User: How does a minibinder grip a site where hydrophobic side chains and two histidines are bordered by acidic residues? The target is PTS glucose transporter subunit IIA from Bacillota.

Target sequence: MFFLKNHVEKVKIENIKSNEVYAPVEGEVIPLDEVDDAVFSEKILGDGVAVEPDKGEIYSPVKGTVSVVFPTKHVVGITTEEGANIILHIGIDTVELKGKGFDVKVEQGDKVEAGQLLMKINLPFIRKHHPATVMVILEKTDEFKVACTRDKQIRAGGRLLTLERII

Starting binder: MSKEEEFEKSLEKAKEVFIEAFGADEEAFYKLISNPKAREKFLKLFEKMYKKNIEKPSKTSADMFIIGLILVLQE

Backbone model:
Amino acid sequence: MFFLKNHVEKVKIENIKSNEVYAPVEGEVIPLDEVDDAVFSEKILGDGVAVEPDKGEIYSPVKGTVSVVFPTKHVVGITTEEGANIILHIGIDTVELKGKGFDVKVEQGDKVEAGQLLMKINLPFIRKHHPATVMVILEKTDEFKVACTRDKQIRAGGRLLTLERII
Amino acid sequence: MSKEEEFEKSLEKAKEVFIEAFGADEEAFYKLISNPKAREKFLKLFEKMYKKNIEKPSKTSADMFIIGLILVLQE
């Protein structure tokens, strides 16, 4: 039996550019160096920003291919055609939730558009246990440098990062 | 604690998180880390952490290391 509808929830993003990364969630923008976890604040895996989410809909920040959905569903990686690895890490220590509170709508290998819904998260449930801060990380900082928005508040689909290839 | 002891603690935490998250065994983890690209990536991430005086990984540190390994193996 075929599923009846392939309705893909999206946010509208005008003038999409391949070197821009769009906010996966609306909320307060937090500089990465202010995140209360040393691995993020010291940029061990990569550079970016965080967003303290106001809502539980998480949208793709880029057009690309879903390169990883971690088994506990709190992390999704998307690789662009330019080879940029964008990682969404939802919360701090949220691996401990073992997938509870994460309703992922995509699988590894899926092609996604910027602004396409990736998952719905249960913010009240997550926040009972852990910070729900969403880290948006560019992983390959030896190939790309990142310019972050100066906005303090952002809508889903707002421009969050601009990437510039170093070479 | 010596640099070698900190490395071993980082590796042990990564193994713990990998086994739990993937429903896997130790053999699967050691097969992953034995790949030259994955080993090089893990060492690079550990060196960054060590230089920043991050004494030991959290669960979040370990899941991000595993993500890094997965991504480098896809290249």

Reply: It has to cover the greasy surface while offering partners to the polar groups it buries. Every structure and binding effect here is computed, not measured.

User: In the binder's fourth helix, Thr60 touches target Phe40 and hydrogen-bonds to target Asp93 through both backbone and side chain. Lys44, in the third helix, grazes target Asp142. Do Lys44 to Asn and Thr60 to Lys push affinity up or down?

Reply: Down, by prediction, so the starting design remains the current lead. Lys60 forms salt bridges with target Asp37 and Asp93 but gives up threonine's hydrogen bonds, and Asn44 makes no lasting contact. Charge pairing may be a poor substitute for that close fit, though either mutation could be responsible.

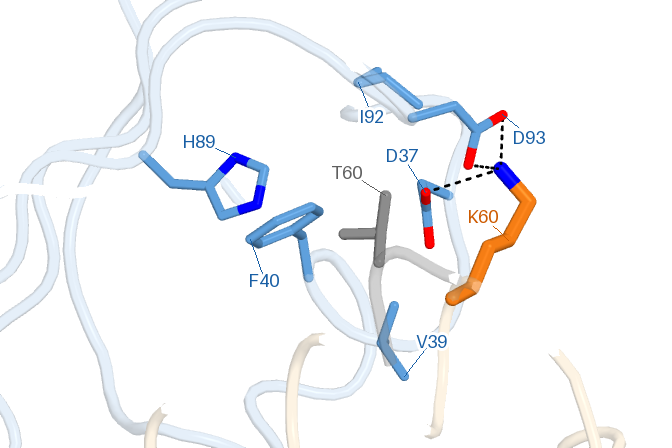
Thr60 to Lys near target Asp37, Phe40 and Asp93, with the old side chain gray, the new one orange and target residues blue. These views use one predicted model apiece and draw its polar contacts as dashes; the description keeps to bonds found in a majority of the models.

User: Binder Gly68, in the fourth helix, only brushes target Leu45. Does Gly68 to Gln tend to improve or spoil binding?

Reply: It improves predicted binding, and this variant becomes the current lead. Gln68 hydrogen-bonds to the backbone of target Leu45 and rests against target Glu139. Its neutral amide probably reaches a polar partner that glycine cannot.

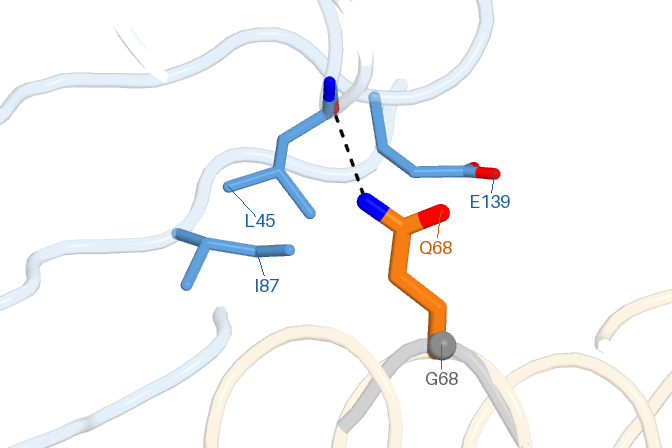
Gly68 to Gln beside target Leu45, Ile87 and Glu139.

User: In the binder's first helix, Ala21 and Phe22 both contact target Phe70, and Phe22 also meets target Pro71. What happens with Ala21 to Leu and Phe22 to Leu?

Reply: Modelled binding deteriorates sharply, and the pair is dropped. Leu21 meets target Val95 instead, while Leu22 keeps only target Phe70. Extra bulk at 21 or the missing ring at 22 could upset the fit.

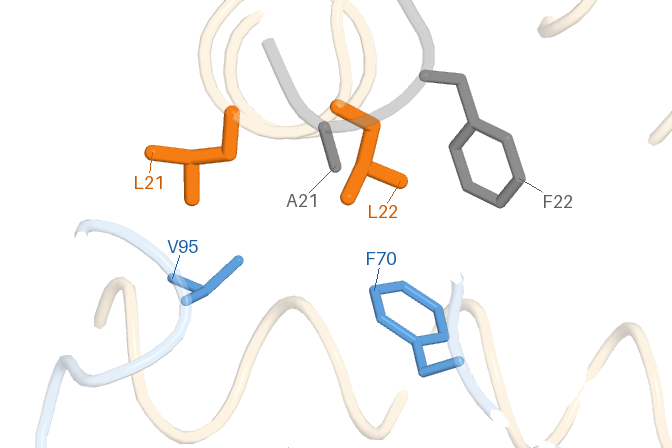
Ala21 to Leu and Phe22 to Leu near target Phe70 and Val95, with the old binder laid onto the new pose.

User: Binder loop residue Ser58 hydrogen-bonds to target Asp37, and Gln68 to the backbone of target Leu45. What do Ser58 to Asp and Gln68 to Glu do?

Reply: They weaken predicted binding and are not kept. Both hydrogen bonds vanish, leaving Asp58 near target Asp37 and Glu68 near target Glu139. Repulsion between like charges is a plausible cause at either position.

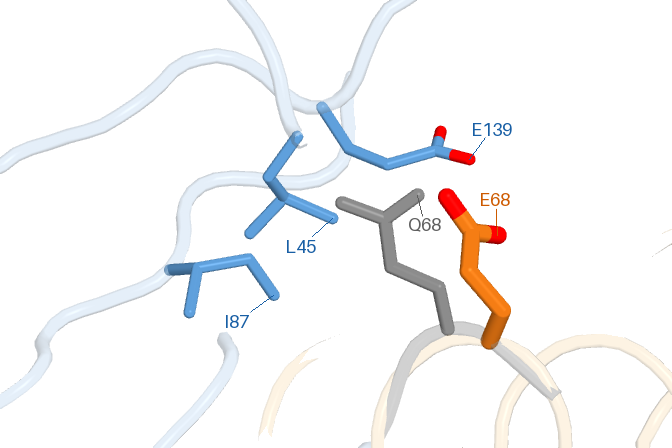
Gln68 to Glu beside target Leu45, Ile87 and Glu139.

User: Met64, in the binder's fourth helix, nestles among target Phe40, Leu45, Ile87, His89 and Ile137. Does binding survive Met64 to Val intact?

Reply: No, it is predicted to weaken, so methionine stays. Val64 touches target Val39, Phe40 and Leu45 but loses the other partners. The short, branched side chain probably leaves this hydrophobic hollow underfilled.

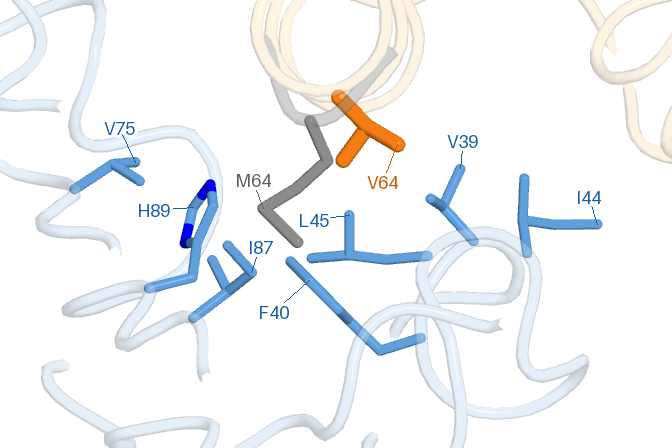
Met64 to Val among target Val39, Phe40, Leu45, Ile87 and His89.

User: Binder loop residue Ile54 lies against target Ala38, Val39 and Glu42. Lys59, in the fourth helix, touches target Val95 and forms a salt bridge with target Glu96. Do Ile54 to Tyr and Lys59 to Asn move affinity up or down?

Reply: Neither direction, the predictions suggest, and the current lead stands. Tyr54 only skims target Val39, while Asn59 hydrogen-bonds to target Asp93 and Glu96. Those bonds may offset the lost packing and salt bridge.

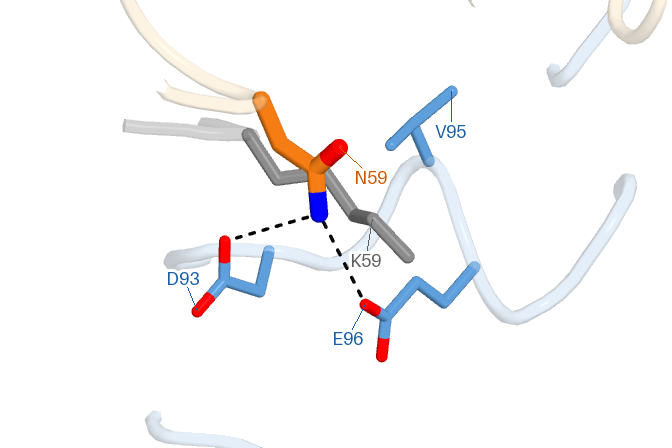
Lys59 to Asn near target Asp93, Val95 and Glu96.

User: Met49, in the binder's third helix, contacts target Val39 and Ile44. Would Met49 to Trp improve or spoil binding?

Reply: It spoils predicted binding badly and is discarded. Trp49 retains only target Ile44, and the nearby binder loop loses contacts with target Asp37 and Glu42. The rigid indole may not fit where flexible methionine does.

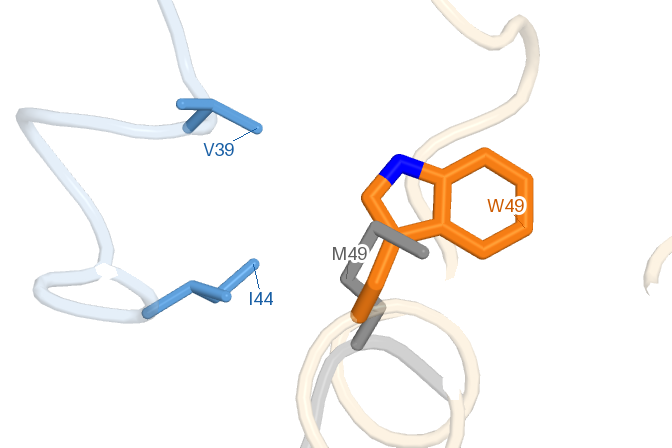
Met49 to Trp beside target Val39 and Ile44.

User: Lys52, late in that helix, forms a salt bridge with target Glu42. What happens when the binder carries Lys52 to Pro?

Reply: Computed binding falls steeply, so lysine stays. Pro52 has no stable partner, and binder Ile54 and Ser58 lose contacts too. Besides removing the charge, proline lacks a backbone NH and probably distorts the helix and following loop.

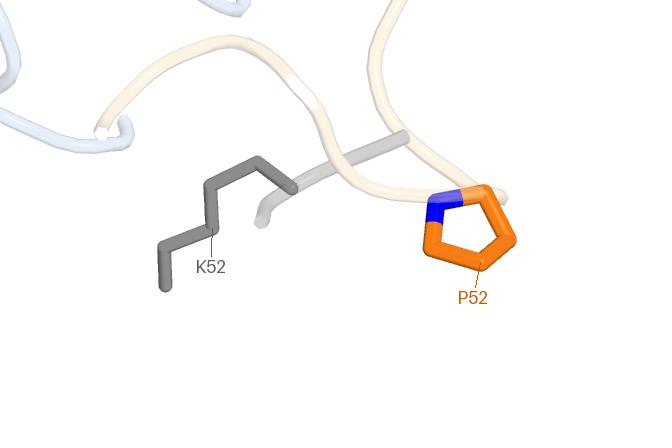
Lys52 to Pro, with the old binder laid onto the new pose and no target residue close enough to draw.

User: Binder Ile54 meets target Ala38, Val39 and Glu42, while Gln74, late in the fourth helix, hydrogen-bonds to the backbone of target Ser67. What do Ile54 to Phe and Gln74 to Asn do?

Reply: They greatly weaken predicted binding, and neither is kept. Phe54 finds no steady partner, and the shorter Asn74 hardly reaches target Ser67. Tyrosine at 54 also sheds contacts in a variant that holds level, so the ring alone cannot safely be blamed.

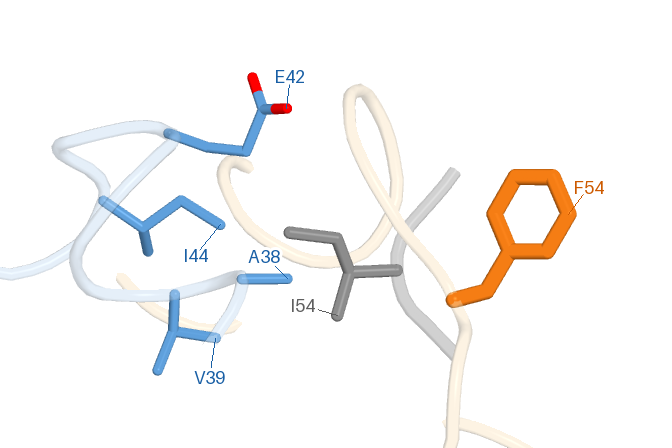
Ile54 to Phe near target Ala38, Val39, Glu42 and Ile44.

User: Binder Ala21 touches target Phe70, and Lys59 pairs with target Glu96. Does binding survive Ala21 to Asn and Lys59 to Pro intact?

Reply: No, it weakens in the model, and the current lead is unchanged. Asn21 still meets target Phe70. Pro59 touches target Asp93 and Glu96 but offers neither lysine's charge nor asparagine's hydrogen bonds. That may matter, as may placing a polar amide against an aromatic ring.

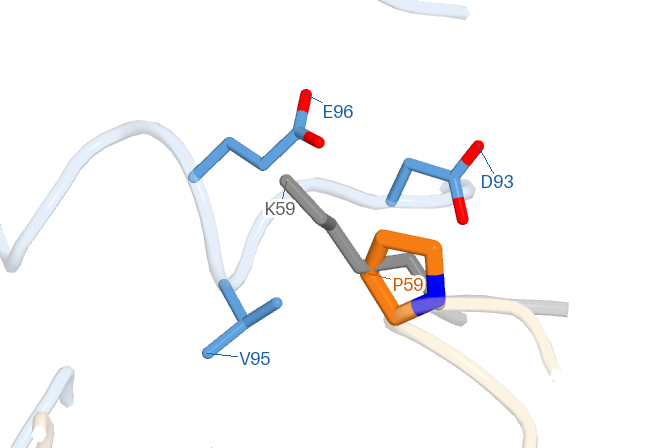
Lys59 to Pro near target Asp93, Val95 and Glu96.

User: Asp63, in the binder's fourth helix, touches target Phe70 and hydrogen-bonds to target His74 and His89. Binder Phe22 covers target Phe70 and Pro71. Do Phe22 to Leu and Asp63 to Thr send affinity up or down?

Reply: Down, as computed, so both are left behind. Thr63 keeps target Phe70 but bonds to neither histidine, and Leu22 retains only target Pro71. A carboxylate probably suits the histidines better, though Leu22 may share the cost.

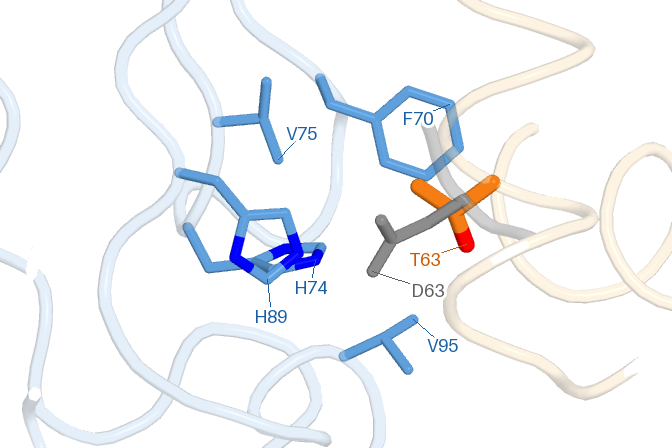
Asp63 to Thr near target Phe70, His74 and His89.

User: Further along that helix, Ile67 contacts target Val68, Phe70, Val75 and Ile87, and Leu71 contacts target Asn85 and Ile87. Do Ile67 to Ala and Leu71 to Ile improve or spoil binding?

Reply: They improve predicted binding, and this variant becomes the current lead. Ala67 keeps target Phe70 and Ile87, Ile71 meets target Val68 and Ile87, and binder Asp63 sits more snugly against target His74. Less bulk may let the helix settle against the target's strands, but neither mutation can be credited alone.

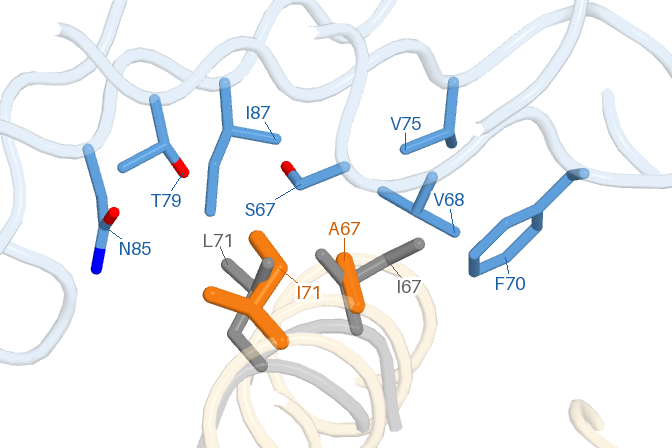
Ile67 to Ala and Leu71 to Ile near target Val68, Phe70, Asn85 and Ile87.

User: Binder Thr60 now touches target Phe40 and His89 while hydrogen-bonding to target Asp93. What happens with Thr60 to Ser?

Reply: Binding is predicted to deteriorate, so threonine stays. Ser60 keeps its side-chain bonds to target Asp93 but loses the backbone bond of its own and the contact with target Phe40. Threonine's methyl may help seat the residue.

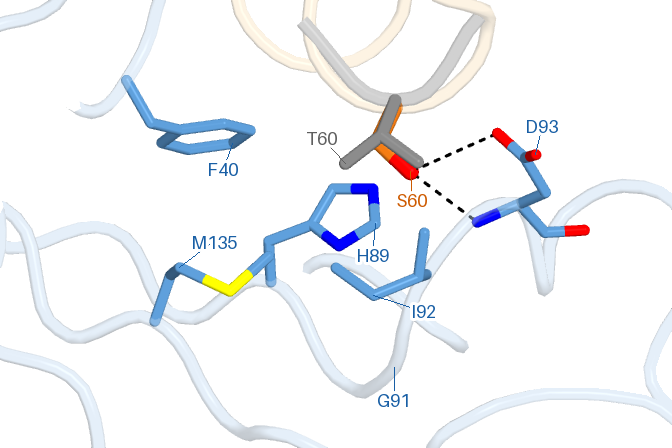
Thr60 to Ser near target Phe40, His89 and Asp93.

User: Glu20, in the binder's first helix, leans on target Val95. What does Glu20 to Ala do?

Reply: Nothing notable; predicted binding holds steady, and the current lead stands. Ala20 merely grazes target Thr72 and Val95, suggesting that the glutamate contributes little.

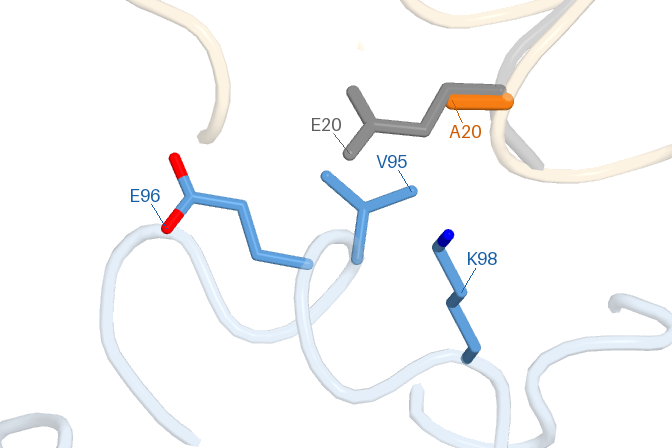
Glu20 to Ala near target Val95, Glu96 and Lys98.

User: Ser61, in the binder's fourth helix, rests against target Val39. Does binding survive Ser61 to Ala intact?

Reply: Yes, intact in the model, though with no gain to carry forward. Ala61 makes the same contact, so the hydroxyl seems dispensable.

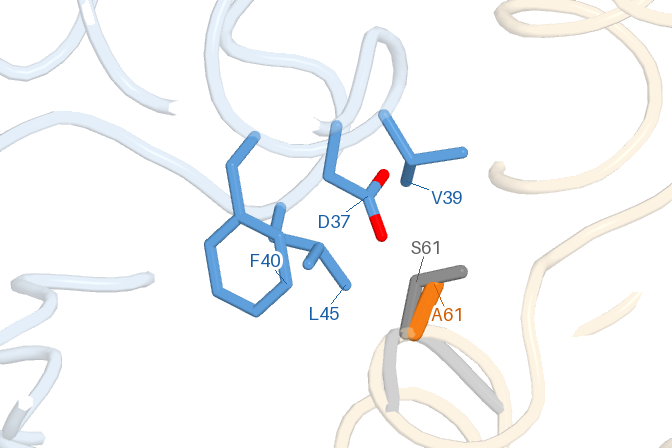
Ser61 to Ala near target Asp37, Val39 and Phe40.

User: With binder Glu20 on target Val95, and Thr60 against target Phe40, His89 and Asp93, do Glu20 to Ala and Thr60 to Ser together push affinity up or down?

Reply: Neither, by prediction, and the pair is not adopted. Ala20 again has only glancing contacts, while Ser60 bonds to target Asp93 but loses target Phe40 and His89. The contacts do not explain why serine costs something alone but not here, so threonine's advantage is uncertain.

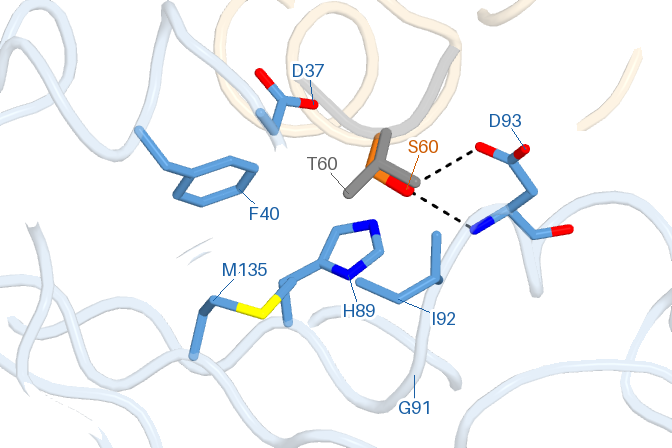
Thr60 to Ser, in the paired variant, near target Phe40, His89 and Asp93.

User: Binder loop residue Pro57 just brushes target Val39. Does Pro57 to Arg improve or spoil binding?

Reply: It seems to do neither in the prediction, so proline stays. Arg57 finds no lasting partner, which probably leaves its charge with little to contribute.

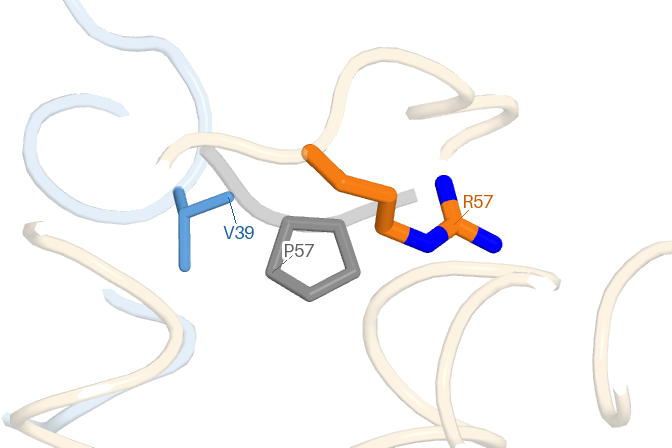
Pro57 to Arg near target Val39.

User: Which design comes out best overall?

Reply: The one carrying Ile67 to Ala, Gly68 to Gln and Leu71 to Ile. It is predicted to bind far better than the starting design, with a confidently modelled interface.

Final binder: MSKEEEFEKSLEKAKEVFIEAFGADEEAFYKLISNPKAREKFLKLFEKMYKKNIEKPSKTSADMFIAQLIIVLQE

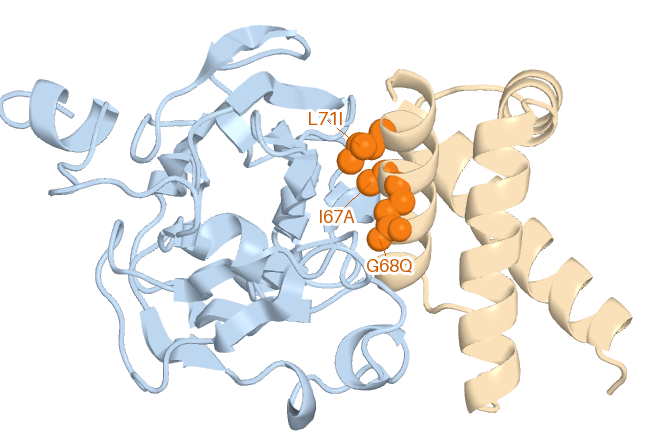
The whole final complex, with the target pale blue, the binder pale orange and side chains that differ from the start as orange spheres.

User: What does this target want from a binder?

Reply: The predictions favor a closely fitted fourth helix. At binder position 64 they prefer a long hydrophobic side chain reaching target Phe40, Leu45, Ile87 and Ile137, and at 68 a neutral amide for the backbone of target Leu45. Small Ala67 with branched Ile71 suits the target's strands, as a pair. Binder Thr60 supplies hydrogen bonds to target Asp93, with serine a doubtful substitute. Binder Asp63 serves the two histidines and Gln74 the backbone of target Ser67, although neither is varied alone.

Around that helix, they favor flexible Met49 against target Val39 and Ile44, Lys52 opposite target Glu42, and, more tentatively, Ala21 and Phe22 over target Phe70. Binder positions 20, 57 and 61 tolerate the substitutions tried. The things to avoid are tryptophan at 49, proline at 52, a short side chain at 64 and, probably, new negative charges beside target Asp37 or Glu139.